# A nanobody at the aromatic face of a cold shock domain

A phenylalanine sits exposed on a β-strand of our target, a bacterial cold shock domain-containing protein, with other aromatic rings around it. The binder is a nanobody modelled with its CDR3 loop lying across that surface. Every structure and every effect on binding described here is predicted by computation, not measured.

Target sequence: MLGTVKFFDERHGYGFITTLGSDVDIFVHFSQIRAKGRKVLVPGQEVSFRLVDGEKGPTAEGVTVIDDLG

Starting nanobody: QVQLQESGGGLEQAGDSLRLSCAASGLDDDTDYMGWFRQAPGKEREFVAYIKWSNGSTYYTNSVKGRFTISRDNAKNTVYLQMNSLKPEDTAVYYCARNTRGIATAFEGIYDYWGQGTQVTVSS

Co-folded model of the target and the binder:
């Protein structure tokens, strides 16, 4: 599933991803970010992920930044 | 400064209805969402509903869908929660909250202002 990073709080290690056609933003915990270095996201980054139902609402797993393909 | 004050709580019987109000002062164009949360004794605070301030779009937790309605009156800076078909499980302190982050979420960590709460008690 594809989306855009809307917000990320580096101190608390979480953020939100927005998608086209959805009115609900998707929670992401830093542990779900697939990166070799620091596990953070920046607003505006394009990402791919698996959508799951979490206890606190829609949640992203296996988050990969698409721009890292370049 | 933003202040939120809930009212309308009380003691009801199962099957009854109750309307909560949240009077907000100091709101401005930065308000993106207003929400209701609740906390039963011995439990974590949980999401009930939110409303997008600009267009009135709503979102509800599954346990209240079809029974509760969140609404707003922009002229009065007031948010309502109409609670129909009340159940003993709805017993809780109900909190009004404001979200200025533009994030459509049930996650309470995004809500930046909170009221003091109003008690709702539903007897069987």
């Amino acid at each position: 599933m594809l989306g855009t990073v809307k917000f990320f709080d580096e101190r608390h290690g979480y953020g939100f991803i927005t998608t086209l056609g959805s009115d609900v933003d998707i929670f992401v915990h830093f542990s779900q970010i697939r990166a070799k270095g620091r596990k953070v996201l920046v607003p505006g980054q394009e990402v791919s992920f698996r959508l799951v139902d979490g206890e606190k609402g829609p949640t992203a797993e296996g988050v990969t930044v698409i721009d890292d393909l370049g | 400064q933003v202040q939120l004050q809930e009212s309308g709580g009380g003691l009801e019987q199962a099957g009854d209805s109750l309307r909560l109000s949240c009077a907000a002062s100091g709101l401005d164009d930065d308000t993106d969402y207003m929400g209701w949360f609740r906390q039963a004794p011995g439990k974590e605070r949980e999401f009930v509903a939110y409303i997008k301030w600009s267009n009135g779009s709503t979102y509800y937790t599954n346990s209240v869908k079809g029974r509760f309605t969140i609404s707003r009156d922009n002229a009065k800076n007031t948010v309502y929660l109409q609670m129909n078909s009340l159940k003993p499980e709805d017993t809780a302190v109900y909190y009004c909250a404001r979200n200025t982050r533009g994030i459509a979420t049930a996650f309470e960590g995004i809500y930046d202002y909170w009221g003091q709460g109003t008690q709702v008690t539903v007897s069987s």

Numbering runs sequentially along each chain, not by an antibody scheme. At the start, the binder's Ile103, Thr105, Phe107 and Ile110 gather around that phenylalanine, target Phe16. All mutations are in the binder, and each mutant is compared with its parent, the best design so far.

## CDR2 and CDR3 around the aromatic patch

The first mutant combines Y50E and G102Y. Tyr50, in CDR2, grazes the target's Asp23 and Val24, while the backbone of Gly102, in CDR3, hydrogen-bonds to target Lys6. The mutant ranks far lower. No reliable pose emerges, perhaps because a ring crowds the glycine's place or because glutamate lands near an acidic loop.

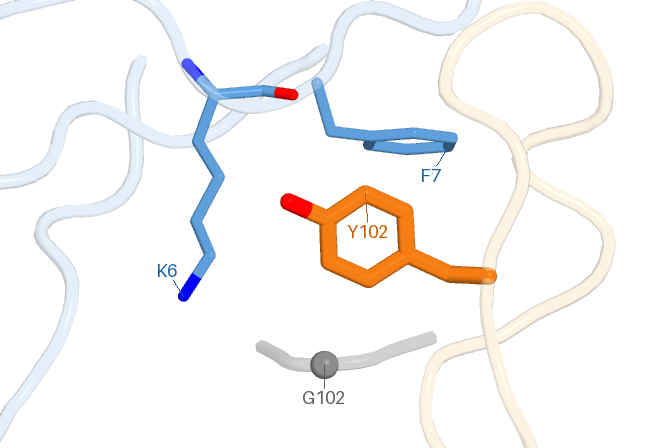
G102Y is overlaid on the parent's pose near target Lys6 and Phe7, with the old side chain gray, the new one orange and target residues blue. Each close-up shows one of several predicted models, with close polar atoms joined by dashes; the description keeps to bonds found in a majority of the models.

Next come S54G and A106S. Ser54 has no lasting contact with the target, and Ala106 only brushes target Lys56. The pair is predicted to be beneficial and is carried forward. Ser106 hydrogen-bonds to the Lys56 backbone, and binder Ile110 gains contact with target Tyr14. Gly54 stays unengaged, so the new hydroxyl is the likelier cause, though it is not tested alone.

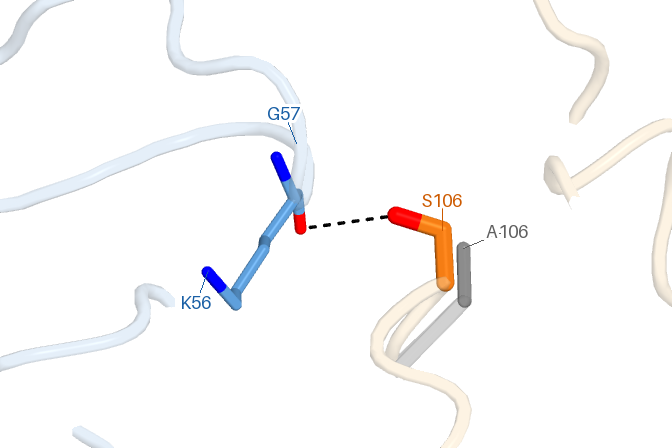
A106S is shown beside target Lys56 and Gly57.

Y50S and F107V shrink the lightly engaged Tyr50 along with Phe107, which in this parent rests on target Tyr14, Phe16 and Phe27. The ranking drops steeply, and the complex cannot be modelled with confidence. Valine may be too short to cover those rings.

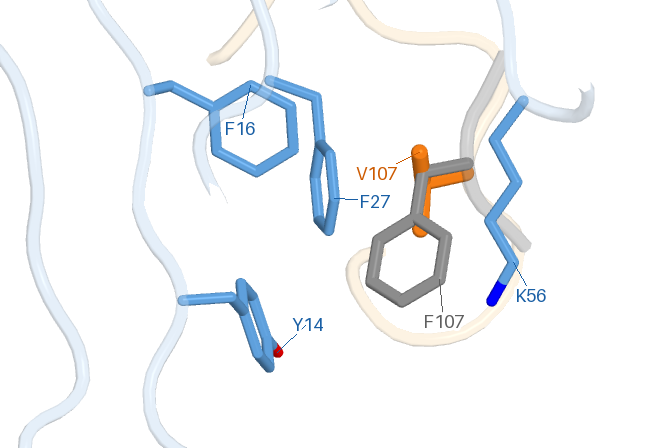
F107V is shown with target Tyr14, Phe16, Phe27 and Lys56.

N55D alters a CDR2 residue with no steady partner, and G109L adds a side chain where glycine just reaches target Tyr14. This mutant ranks far higher and becomes the parent. Leu109 packs against Tyr14, while binder Phe107 leaves that ring and gains target Gly57. Burying more of Tyr14 plausibly helps, although Asp55, still without a steady contact, could contribute indirectly.

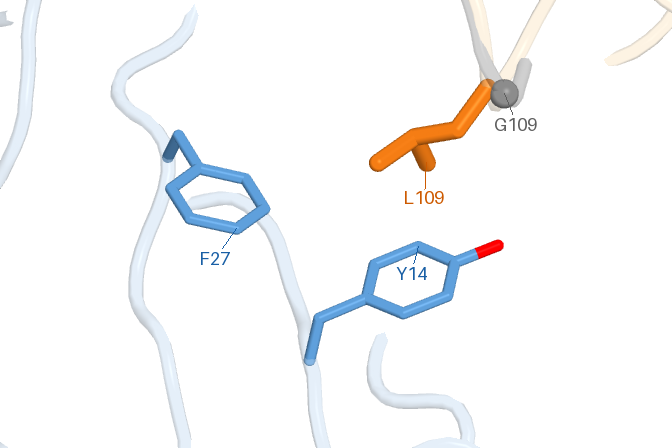
G109L is shown near target Tyr14 and Phe27.

## Along the CDR3 loop

A104K and L109F change Ala104, whose backbone hydrogen-bonds to target Asp25, and the leucine on target Tyr14. Together they are predicted to be strongly deleterious. Yet Lys104 keeps those bonds and adds contacts along target Ser22 to Asp25, and Phe109 spreads onto target Phe16 and Phe27. Binder Tyr50 and Arg101 even gain hydrogen bonds. The contacts do not explain this result.

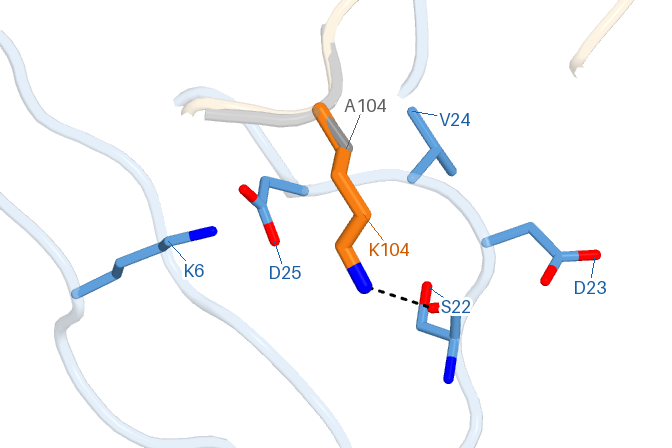
A104K is shown with target Lys6 and Ser22 through Asp25.

F107N replaces the ring lying against target Phe16, Phe27, Lys56 and Gly57, while I110L reshapes the side chain on target Tyr14 and Phe16. The mutant falls far below the parent and has no dependable pose. A small polar amide is probably a poor partner for this aromatic surface.

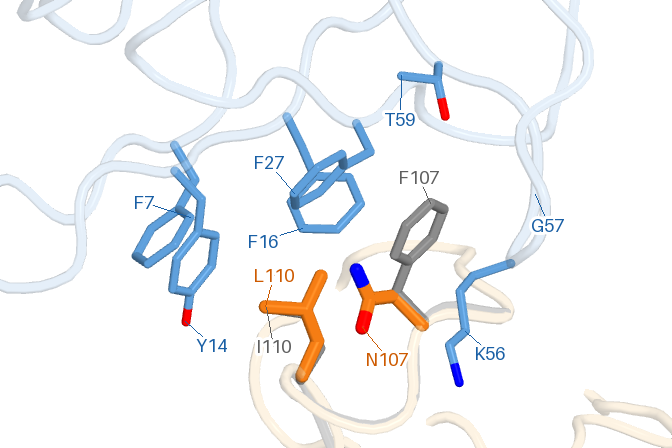
F107N and I110L are overlaid on the parent's pose near target Tyr14, Phe16 and Phe27.

With T105W and I110W, tryptophans replace residues that both touch target Phe16, with Ile110 also meeting Tyr14. The predicted effect is severely deleterious. The binder finds no convincing placement, which suggests too little room for so much bulk around Phe16.

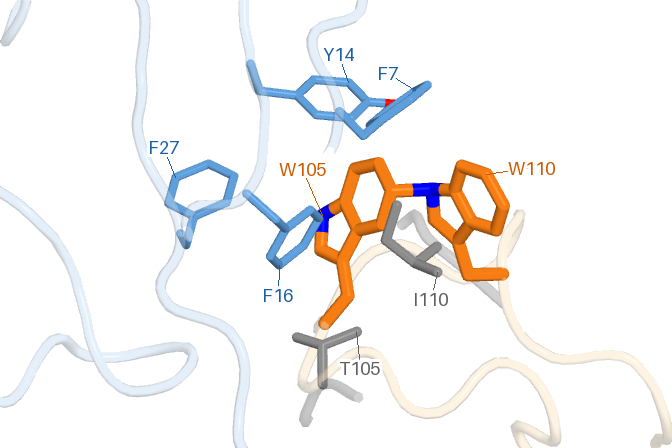
T105W and I110W are shown with target Phe7, Tyr14, Phe16 and Phe27.

F107M and L109P change the ring spanning target Phe16, Phe27, Lys56 and Gly57, and the leucine covering target Tyr14. This combination ranks much lower. Met107 keeps the phenylalanines but loses Lys56 and Gly57, and Pro109 hardly reaches Tyr14. Thinner packing at either position could be responsible, as could proline's constraint on the loop.

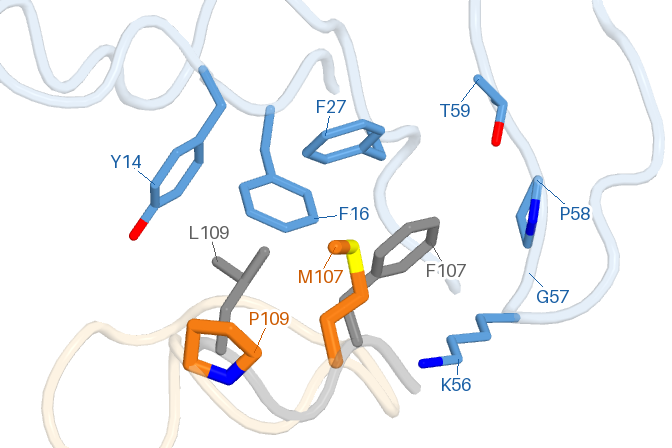
F107M and L109P are shown with target Tyr14, Phe16, Phe27, Lys56 and Gly57.

## The target's Val24 and Lys56 loops

Y59V shortens the CDR2 tyrosine resting on target Val24, and S106G removes the hydroxyl bonded to the backbone of target Lys56. The mutant ranks lower. Val59 only skims Val24 and Gly106 has no stable contact, so the binder appears to lose support on both sides of the aromatic patch.

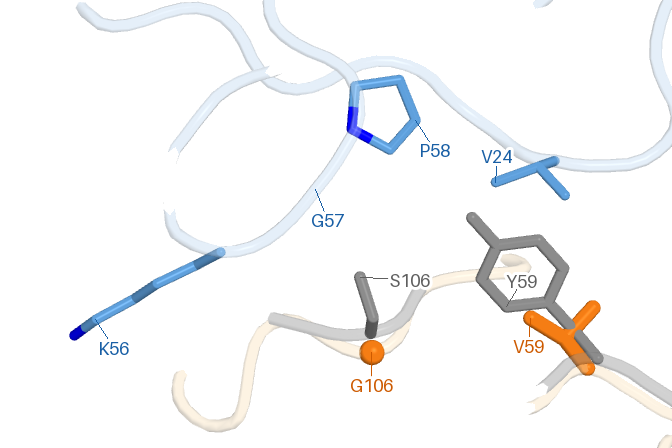
Y59V and S106G are shown with target Val24, Lys56, Gly57 and Pro58.

Y59P replaces the same Val24 partner, alongside R101K at an arginine that lightly touches target Phe7. The pair is predicted to be deleterious. Pro59 loses contact with the target, although Lys101 and binder Ile110 now pack against Phe7 and binder Leu109 reaches target Phe16. Those gains apparently do not make up for replacing the tyrosine.

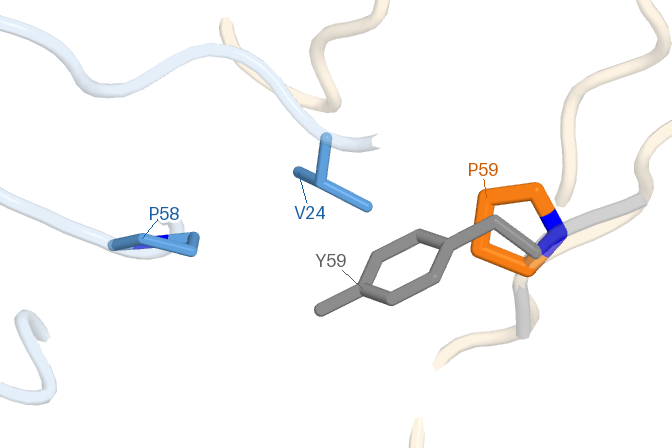
Y59P is shown with target Val24 and Pro58.

G102E adds a charge at the glycine bonded to target Lys6, while F107M replaces the ring between target Phe16, Phe27 and the Lys56 loop. A large fall in rank follows, with no trustworthy pose. Glutamate might seem a natural partner for lysine, but this position may need glycine's small size or flexibility, and methionine may carry its own cost.

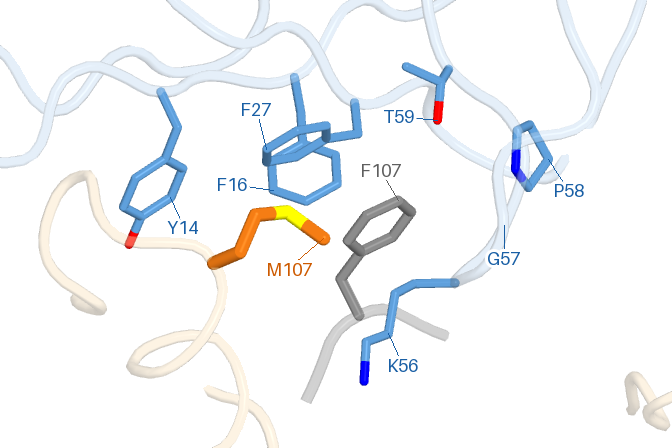
F107M is overlaid on the parent's pose near target Phe16, Phe27 and Lys56.

## The Phe16 surface and its rim

F107L and I110V put smaller hydrophobic residues in place of side chains that pack on target Phe16. The mutant ranks far lower, and its placement is uncertain. Hydrophobicity alone seems insufficient here, with shape and reach probably mattering too.

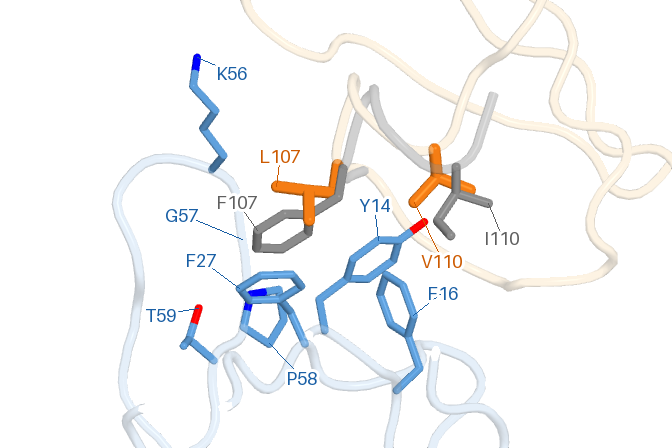
F107L and I110V are shown with target Tyr14, Phe16, Phe27 and Lys56.

Y50S trims the tyrosine near target Asp23 and Val24, and F107R puts a cation where the ring meets target Phe16, Phe27, Lys56 and Gly57. The prediction is strongly deleterious. Ser50 loses touch with the target. Arg107 keeps those partners except Gly57 and hydrogen-bonds to target Thr59, but partly burying its charge may cost more than that bond returns.

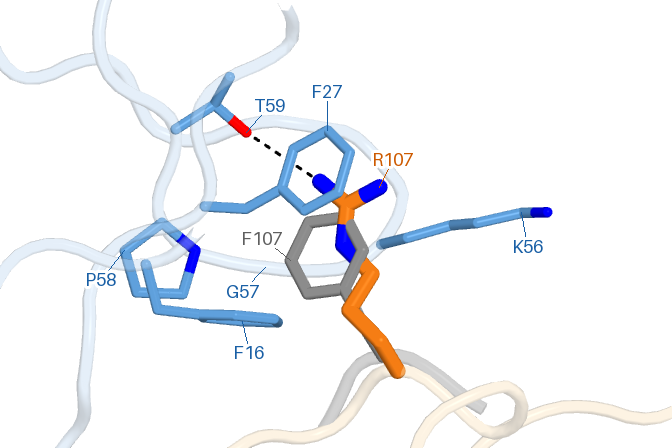
F107R is shown with target Phe16, Phe27, Lys56 and Thr59.

A104F and S106I enlarge residues that hydrogen-bond to target Asp25 and Lys56, respectively. This mutant lands far beneath the parent, without a credible pose. Isoleucine cannot supply serine's hydroxyl, and a phenyl ring might push the binder's backbone away from Asp25.

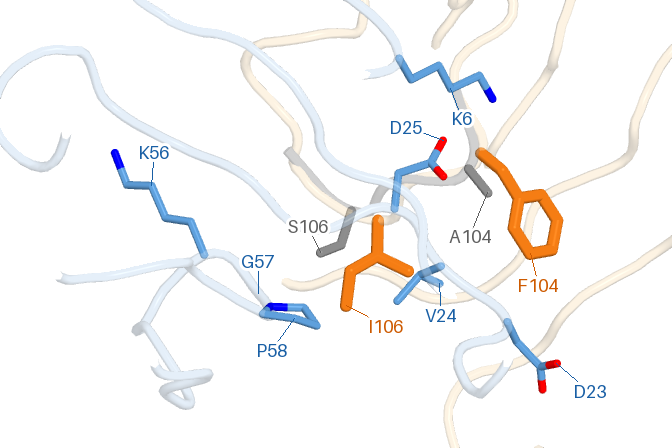
A104F and S106I are shown with target Val24, Asp25 and Lys56.

G102Y and S106D alter the glycine bonded to target Lys6 and the serine bonded to target Lys56. They are predicted to be highly deleterious, and no clear binding arrangement emerges. Tyrosine may distort the loop, while aspartate normally cannot donate a side-chain hydrogen bond as serine can.

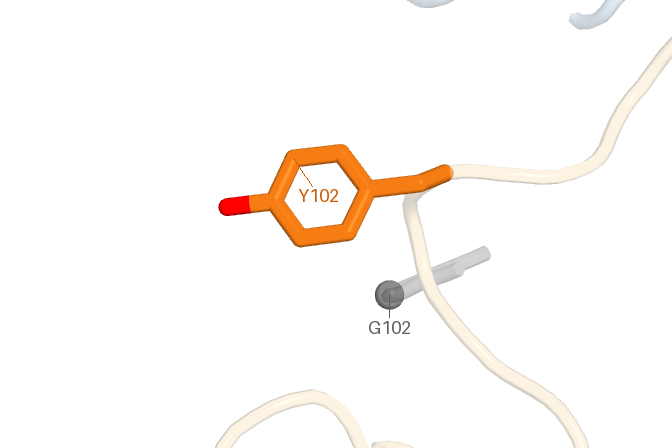
G102Y is overlaid on the parent's pose, with no target residue close enough to draw.

Y50R changes the tyrosine skirting target Asp23 and Val24, and I110V shortens the isoleucine on target Tyr14 and Phe16. The result ranks much lower. Arg50 remains marginal, Val110 loses Tyr14, and binder Ser106 loses its bond to target Lys56, though binder Arg101 gains one to Tyr14. The CDR3 loop may be sitting less snugly.

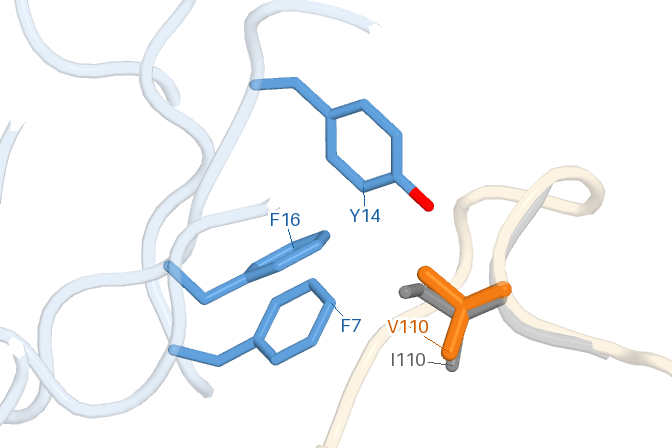
I110V is shown with target Phe7, Tyr14 and Phe16.

R101I and A104P replace the arginine grazing target Phe7 and the alanine whose backbone pairs with target Asp25. The rank falls sharply, and the pose is unresolved. Proline has no backbone NH to donate, so it could disrupt that pairing.

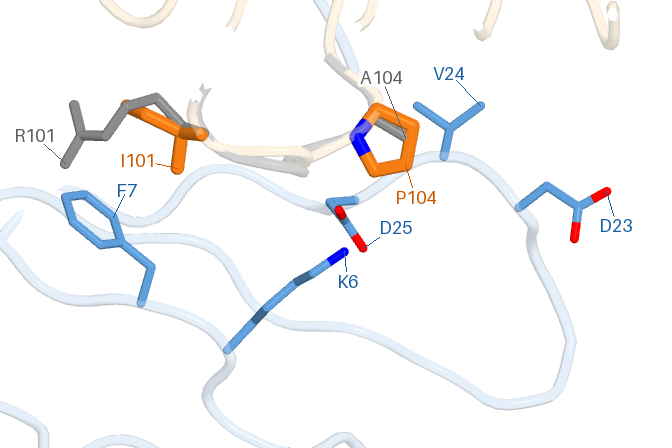
R101I and A104P are overlaid on the parent's pose near target Phe7, Val24 and Asp25.

Y59V and F107M remove the binder's rings from target Val24 and from the surface formed by target Phe16, Phe27, Lys56 and Gly57. The predicted effect is strongly deleterious. Val59 scarcely meets Val24, and Met107 loses Gly57. Y59V fares less badly when paired with S106G, which points toward methionine as a substantial part of the cost.

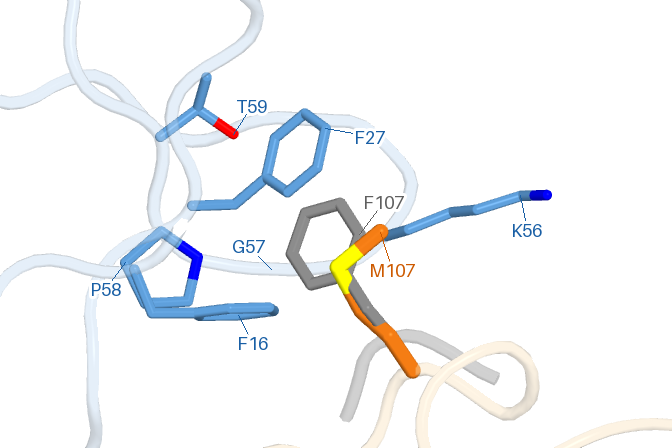
F107M is shown with target Phe16, Phe27, Lys56 and Gly57.

F107L and L109Y take the ring from the position over target Phe16 and Phe27 and add one where leucine meets target Tyr14. The mutant ranks far lower and cannot be placed reliably. A ring at 109 seemingly does not substitute for one at 107.

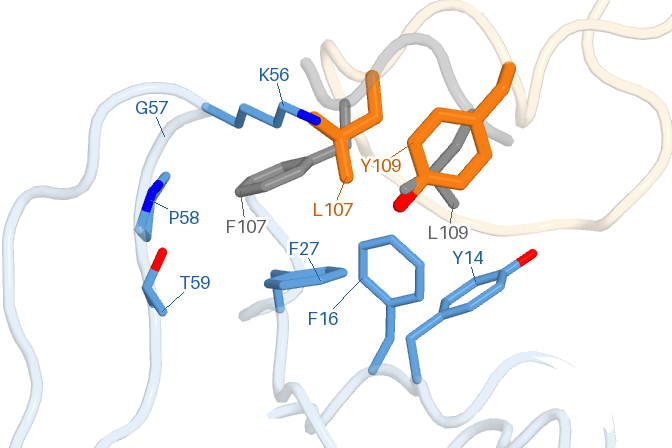
F107L and L109Y are shown with target Tyr14, Phe16, Phe27 and Lys56.

## The whole interface

The best design carries S54G, N55D, A106S and G109L. It ranks far higher than the starting nanobody, and its interface is predicted with moderate confidence.

Final sequence: QVQLQESGGGLEQAGDSLRLSCAASGLDDDTDYMGWFRQAPGKEREFVAYIKWGDGSTYYTNSVKGRFTISRDNAKNTVYLQMNSLKPEDTAVYYCARNTRGIATSFELIYDYWGQGTQVTVSS

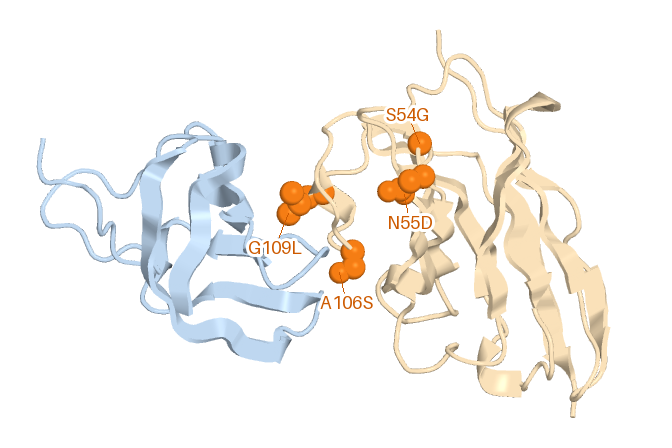
The final complex is shown with the target pale blue, the binder pale orange and side chains that differ from the start as orange spheres.

The predictions favor a closely fitted hydrophobic CDR3 over the target's Phe7, Tyr14, Phe16 and Phe27. In the binder, that means a phenyl ring at 107, leucine at 109 and isoleucine at 110, supported by Thr105 and the untested Ile103. Around this core, they favor small residues at 102 and 104, whose backbones bond to target Lys6 and Asp25, a serine hydroxyl at 106 for the target's Lys56 backbone, and tyrosine at 59 against target Val24.

Because the mutations come in pairs, each preference is an inference. With that caution, the predictions argue against replacing the binder's Phe107 or Tyr50, reshaping Ile110, adding bulk at 102, 104 or 105, and putting proline at contact positions.